# Fitting an antibody to the helical face of a bacterial RNase H domain

The antibody Fv described here covered a mostly helical surface on a bacterial RNase H type-1 domain-containing protein. One helix ran through the middle of the site, mixing charged, polar and hydrophobic side chains, with a lysine-bearing loop nearby and a strand along one edge. All structures and binding outcomes below came from a prediction model, and none was measured.

Target sequence: MEKKAVKLFSDGACRGNPGPGGAGAVITDKADNILWEGKEYLGHCTNNIAEYKALILGLKGALAQEFNQLDVYLDSELLANQINGSYKVKNENLKILMQEVRGLLSSFQSVHVKHVLRCHNAQADKLANLAIDEHKG

Starting design: VH: QVQLVQSGAEVKKPGASVKVSCKASGYTFTDYYIHWVRQAPGQGLEWVGWIDPEDGDTFYAQKFRGRVTMTRDTSISTAYMELSRLRSDDTAVYYCAREEKTNFKIRFPYWGRGTLVTVSS VL: QAVLTQPPSVSGAPGQRVTISCTGSSSNIGGGGPVHWYQQLPGTAPKLLIYGNSNRPSGVPDRFSGSKSGTSASLAITGLQAEDEADYYCQSFDTSLSAWVFGGGTQLTVL

Structure prediction before any mutation:
Amino acid sequence: MEKKAVKLFSDGACRGNPGPGGAGAVITDKADNILWEGKEYLGHCTNNIAEYKALILGLKGALAQEFNQLDVYLDSELLANQINGSYKVKNENLKILMQEVRGLLSSFQSVHVKHVLRCHNAQADKLANLAIDEHKG
Amino acid sequence: QVQLVQSGAEVKKPGASVKVSCKASGYTFTDYYIHWVRQAPGQGLEWVGWIDPEDGDTFYAQKFRGRVTMTRDTSISTAYMELSRLRSDDTAVYYCAREEKTNFKIRFPYWGRGTLVTVSS
Amino acid sequence: QAVLTQPPSVSGAPGQRVTISCTGSSSNIGGGGPVHWYQQLPGTAPKLLIYGNSNRPSGVPDRFSGSKSGTSASLAITGLQAEDEADYYCQSFDTSLSAWVFGGGTQLTVL
Repeated sequence: MEKKAVKLFSDGACRGNPGPGGAGAVITDKADNILWEGKEYLGHCTNNIAEYKALILGLKGALAQEFNQLDVYLDSELLANQINGSYKVKNENLKILMQEVRGLLSSFQSVHVKHVLRCHNAQADKLANLAIDEHKG
Repeated sequence: QVQLVQSGAEVKKPGASVKVSCKASGYTFTDYYIHWVRQAPGQGLEWVGWIDPEDGDTFYAQKFRGRVTMTRDTSISTAYMELSRLRSDDTAVYYCAREEKTNFKIRFPYWGRGTLVTVSS
Repeated sequence: QAVLTQPPSVSGAPGQRVTISCTGSSSNIGGGGPVHWYQQLPGTAPKLLIYGNSNRPSGVPDRFSGSKSGTSASLAITGLQAEDEADYYCQSFDTSLSAWVFGGGTQLTVL
């Protein structure tokens, strides 16, 4: 059975840097109907760690849903450039997360990664903030 | 005509260190990660880690962290793997392999011929 | 012990079909880790045979194919030839170990 191409949106949120963090991810079809969404409270983390963990959440969601063709939309320019190879990853914690991202991306038939403006990532941002708000820690 | 030419076999005693070299040719050395993979006699393959030859950055498998050091010399297009505090179970053929990726799919199409390291007392 | 489990040996006659299984866990194949396959002739380095579950590099005949389902993957070889006699290894990525992991290898004998 042919797998449909889907859009993956992810965003990390952090209240302070570092501070309480949340991950949000949404998968839609081409017409922007929601096919899957997820959120995760991350505990104490940095903005960049939250962005990486949100992408990992979304990639795992895509694999669990058996999607294999992804257009990935990120509002983190740093993350998008690090995935595409334009920027180096020097932070040790981010290197561990990037190793996981590289492993997960290798599973898909095709992947295209794009940087988008924050206003075009509102659903993922909302989920990330909801994950923090729902956790009363 | 991508080639990875490795140094010759080594015999070491437990507790010593070994440094294996991998000289690359046929491509731009700094453009691709070099991975190290070992194979104990009669057994399967085990990933050790990678080095980015461009800036010398590395990532090691947890099992080897603290004992392995990967370096490179860009002037002679050569990567190195040094393993310290050797044990008899480090006896293996050590391969270097060049990473290649297309559309984020990481693969290892080019390998050196391997370097046998024997650790015996 | 190898992280991925393969049968130690398989055999087939020329022209036949054989399959080689590779079983992992939810932290690797079952968690979305890609599956690569390598052929290793005696005394030589491994050669990439299949990558990303089912893709063939240039120069690999279409009688080699790969598939993945659940926590397992399979390499199929059709039209078996004497030159296919080799050891075959699967590889995946394990997120718990943050590492590439391999199977223990399968020795293919062509009868």

Antibody residues carry H: or L: for the heavy or light chain, target residues have no prefix, and numbering is sequential along each chain. Each design was built on and compared with the baseline, the best design up to that point.

## 1. H:F59H

H:F59, in CDR-H2, lay against K95, I96 and Q99 on the central helix. With histidine in its place, the design ranked far worse and was dropped. The model could not place the antibody with confidence, leaving no new contacts to interpret. A smaller, more polar ring probably suited I96 and the nonpolar stems of its neighbors poorly.

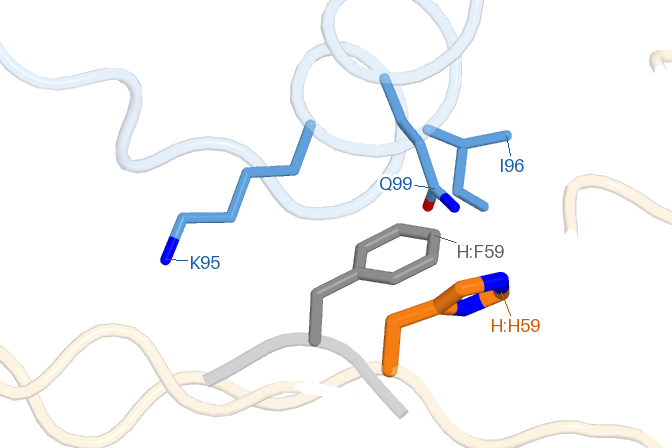
H:F59H beside K95, I96 and Q99, with the old side chain in gray, the new one in orange and target residues in blue. Only one of the repeated predictions is pictured each time, with dashes for its possible hydrogen bonds; the description keeps to bonds found in a majority of the models.

## 2. L:G33L

L:G33, in CDR-L1, had no stable contact with the target. Leucine here was predicted to strengthen binding, and this design became the baseline. L:L33 rested on L104, while L:P34 gained contacts with L63 and S107, and L:H36 with S106. Covering an exposed leucine with another likely helped seat the light chain.

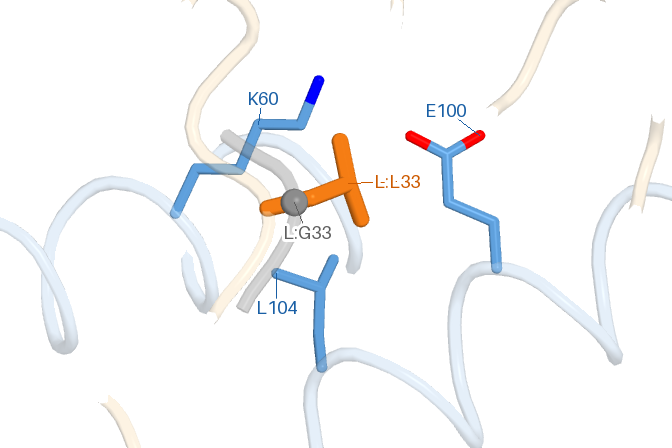
L:G33L near K60, E100 and L104, with the old binder overlaid on the new pose.

## 3. L:G52Q and L:W100S

L:G52, in CDR-L2, grazed L63 and S107, and L:W100, in CDR-L3, covered G103. Mutating both left the ranking about the same, so neither change was kept.

L:Q52 hydrogen-bonded to the backbone of S106 and S107, whereas L:S100 made no lasting contact. The antibody shifted, bringing L:F93 onto G103 and breaking the salt bridge from H:D52 to K88, among other changes. Gains and losses may have canceled.

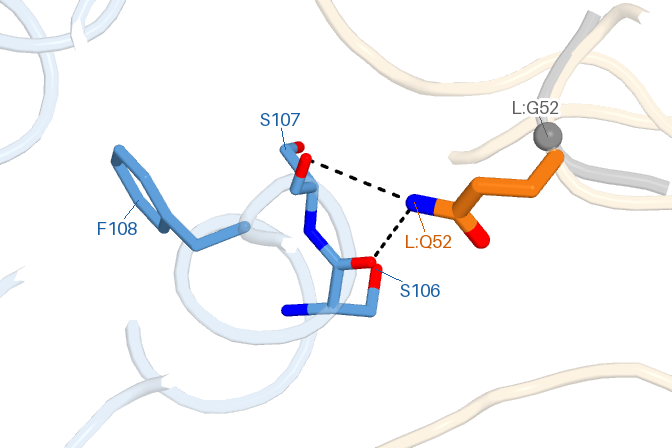
L:G52Q near S106, S107 and F108, with the old binder overlaid on the new pose.

## 4. H:D52E and H:D57A

These CDR-H2 aspartates formed salt bridges, H:D52 with K88 and H:D57 with K95. The calculation disfavored the double mutation, and the baseline stood.

Both bridges disappeared, as did the contacts of H:T58 and H:F59 with K95. Alanine removed a charge, while glutamate kept one but perhaps carried it too far for K88. Their separate costs could not be told apart.

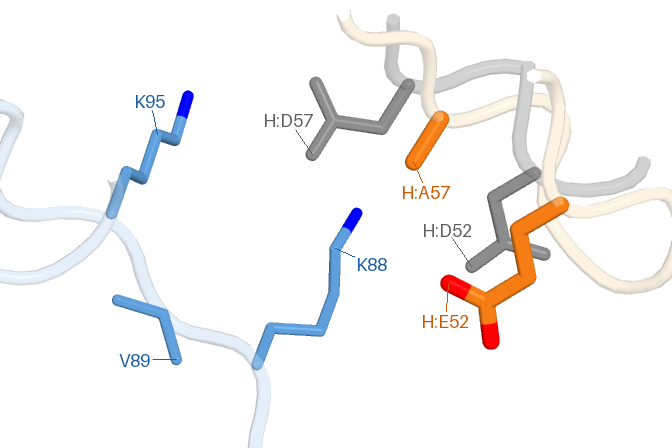
H:D52E and H:D57A with K88, V89 and K95.

## 5. L:S98V

L:S98, in CDR-L3, only brushed I96. Valine made little difference to predicted binding and was not adopted. It did sit against I96 and Q99, but the contacts did not explain why this closer fit brought no benefit.

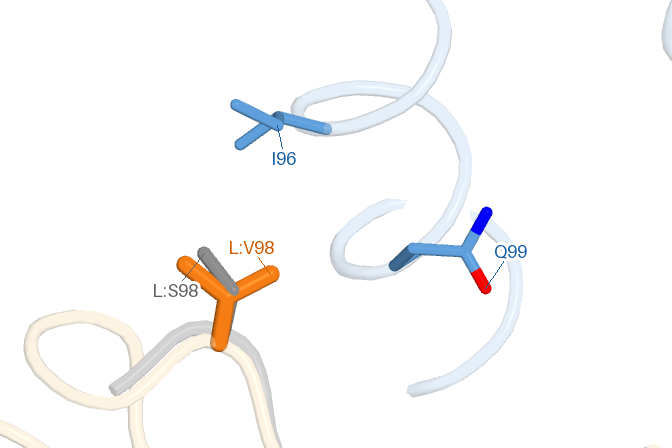
L:S98V next to I96 and Q99.

## 6. L:L33T

Threonine replaced the CDR-L1 leucine that rested on L104. By the model, this design was less likely to bind, so leucine stayed. L:T33 merely skimmed K60, L63, E100 and L104. Being shorter and partly polar, it presumably covered the hydrophobic patch less well.

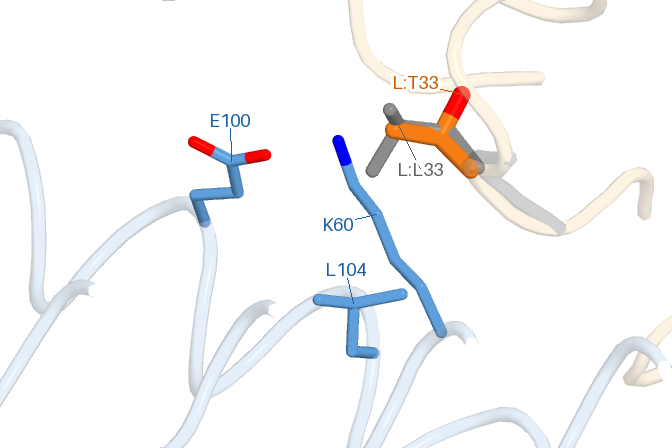
L:L33T with K60, E100 and L104.

## 7. L:W100E

The CDR-L3 tryptophan over G103 became glutamate. The mutation was expected to hurt and was discarded.

L:E100 found no stable partner, and the pose moved. Some new packing appeared, but hydrogen bonds from H:K105 to Q109 and from L:G31 to K60 were lost. Glycine leaves a flat spot on a helix that can accommodate a ring but offers a charge little. Serine had also lost this contact in design 3 without an overall penalty, so either the charge mattered or L:G52Q had compensated there.

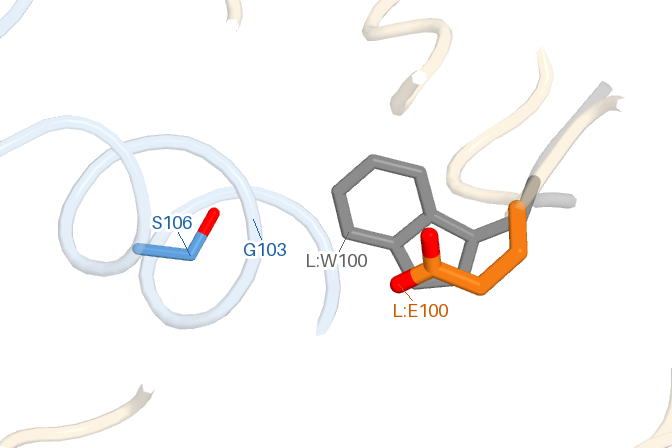
L:W100E near G103 and S106.

## 8. H:R107T

H:R107, in CDR-H3, hydrogen-bonded to the backbone of S106 and F108. The threonine design ranked better and took over as the baseline.

H:T107 itself made no consistent contact. Elsewhere in the loop, H:N103 bonded to the backbone of V111 and H:F104 settled against the same residue. Removing the bulky arginine may have let CDR-H3 fit the strand more closely. That apparently outweighed some lost CDR-L1 contacts and the approach of H:K101 to the similarly charged R102.

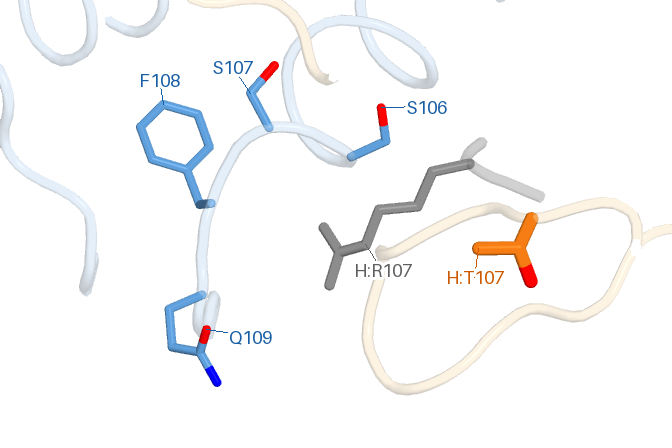
H:R107T beside S106, S107, F108 and Q109.

## 9. L:P34N and L:S98V

In this baseline, L:P34 of CDR-L1 leaned on S107, while L:S98 touched Q99 and made a backbone hydrogen bond to it. The calculation favored the pair of mutations, and both were carried forward.

L:N34 stayed against S107 and added a backbone hydrogen bond, and L:V98 spread across I96, Q99 and E100. L:L33 also reached L63, and H:I106 made a backbone hydrogen bond to S106. Replacing proline frees a backbone NH and relaxes the loop, which may explain the gain. Valine alone had been neutral, but on a different baseline, so the credit remained uncertain.

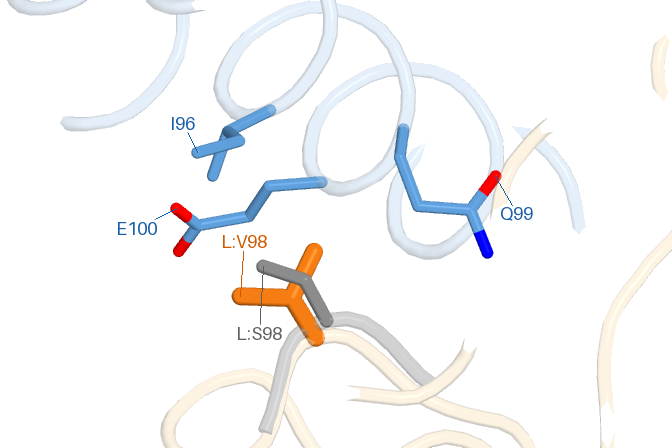
L:S98V with I96, Q99 and E100.

## 10. H:K105R

H:K105, in CDR-H3, hydrogen-bonded to the backbone of Q109. The arginine design ranked level with the baseline, and lysine was retained. Arginine preserved the bond and added packing against F108 and Q109, while H:N103 reached S110. Either long donor seemed adequate here.

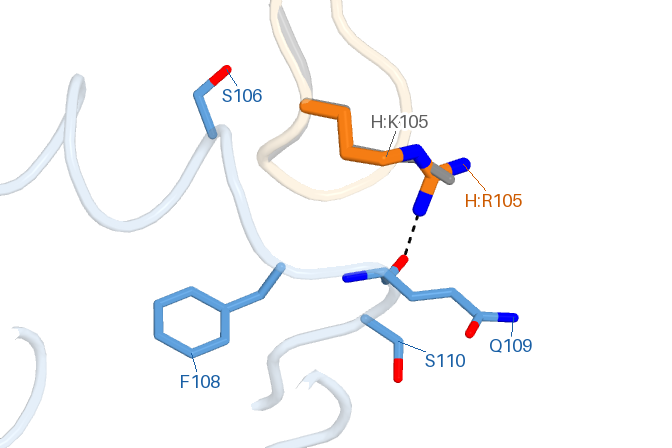
H:K105R near S106, F108, Q109 and S110.

## 11. H:D55S

H:D55, in CDR-H2, formed a salt bridge with K88 in this baseline. Serine was expected neither to help nor to hurt, and was not kept. It made only glancing contact with K88, and H:T58 lost its backbone hydrogen bond to K95. With H:D52 and H:E54 also paired to K88, a third acid was probably dispensable.

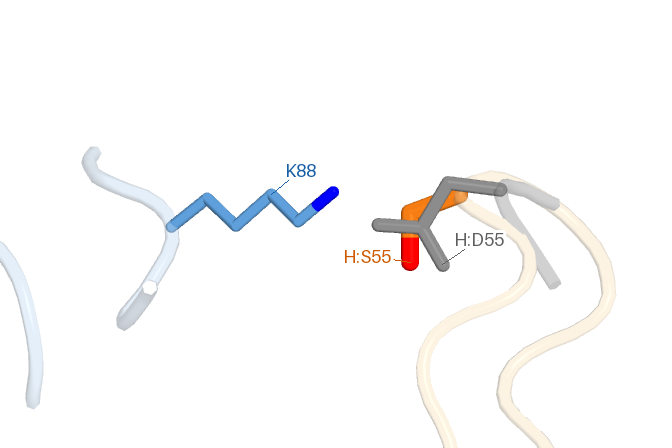
H:D55S beside K88.

## 12. L:N34S

L:N34 lay against S107 and made a backbone hydrogen bond to it. Swapping in serine left predicted binding essentially unchanged, so asparagine remained. Serine reproduced both contacts, suggesting that the backbone mattered more here than the choice of small polar side chain.

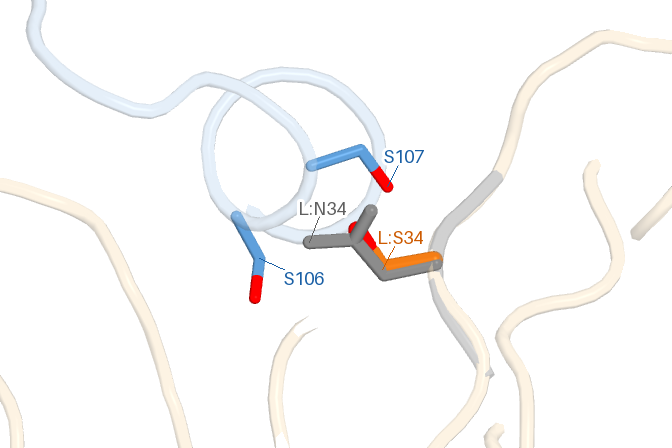
L:N34S with S106 and S107.

## 13. H:E99G and L:L33P

H:E99, in CDR-H3, formed a salt bridge with R102, and L:L33 covered L63 and L104. Together, the mutations were predicted to weaken binding greatly, and both were rejected.

Glycine lost the bridge, and proline only grazed L63, L104 and S107. CDR-H3 made new hydrogen bonds to R102 and I83 but lost the one from H:I106 to S106. Giving up a charge pair and hydrophobic cover at once likely caused the drop, though neither mutation was tested alone.

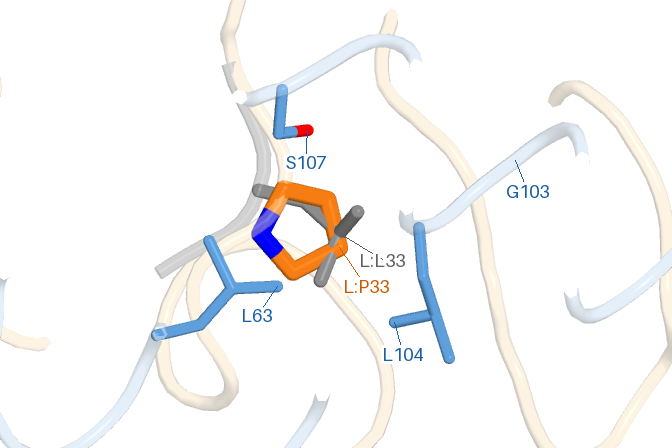
L:L33P near L63, G103, L104 and S107.

## 14. H:E99D

The glutamate paired with R102 became aspartate, which has the same charge and one less carbon. This design ranked worse, leaving the baseline in place. H:D99 made no stable contact, and the links from H:D52 to K88 and from H:I106 to S106 also vanished. The shorter acid apparently could not reach R102.

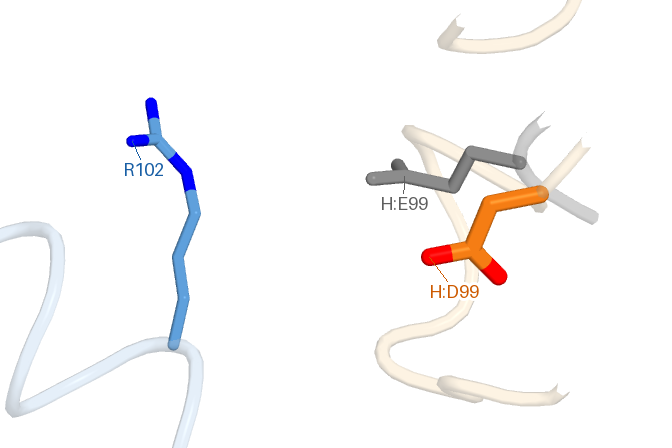
H:E99D beside R102.

## The final design

Design 9 was the best overall, carrying H:R107T, L:G33L, L:P34N and L:S98V. It ranked far better than the start, and its interface was predicted with confidence.

Final sequence: VH: QVQLVQSGAEVKKPGASVKVSCKASGYTFTDYYIHWVRQAPGQGLEWVGWIDPEDGDTFYAQKFRGRVTMTRDTSISTAYMELSRLRSDDTAVYYCAREEKTNFKITFPYWGRGTLVTVSS VL: QAVLTQPPSVSGAPGQRVTISCTGSSSNIGGGLNVHWYQQLPGTAPKLLIYGNSNRPSGVPDRFSGSKSGTSASLAITGLQAEDEADYYCQSFDTSLVAWVFGGGTQLTVL

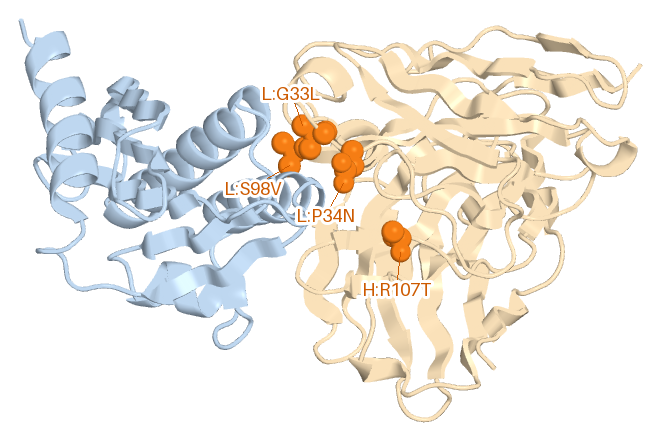
The final complex, with the target in pale blue, the antibody in pale orange and side chains that differ from the start as orange spheres.

## What this target wanted from a binder

The predictions favored acids of suitable length facing the target's basic residues: glutamate at H:99 for R102, and an acidic CDR-H2 for K88 and K95. H:D55 could be spared, but changing H:D52 and H:D57 together was disfavored.

They also favored hydrophobic cover, with phenylalanine at H:59 over K95, I96 and Q99, and leucine at L:33 over L63 and L104. H:F104 lay against I83, L105 and V111, though it was never varied. Near the end of the central helix, the model preferred threonine to arginine at H:107, and accepted asparagine or serine at L:34 and lysine or arginine at H:105.

By these calculations, the changes to avoid were histidine at H:59, a small or polar residue at L:33, a shortened side chain at H:99 and glutamate at L:100, opposite G103.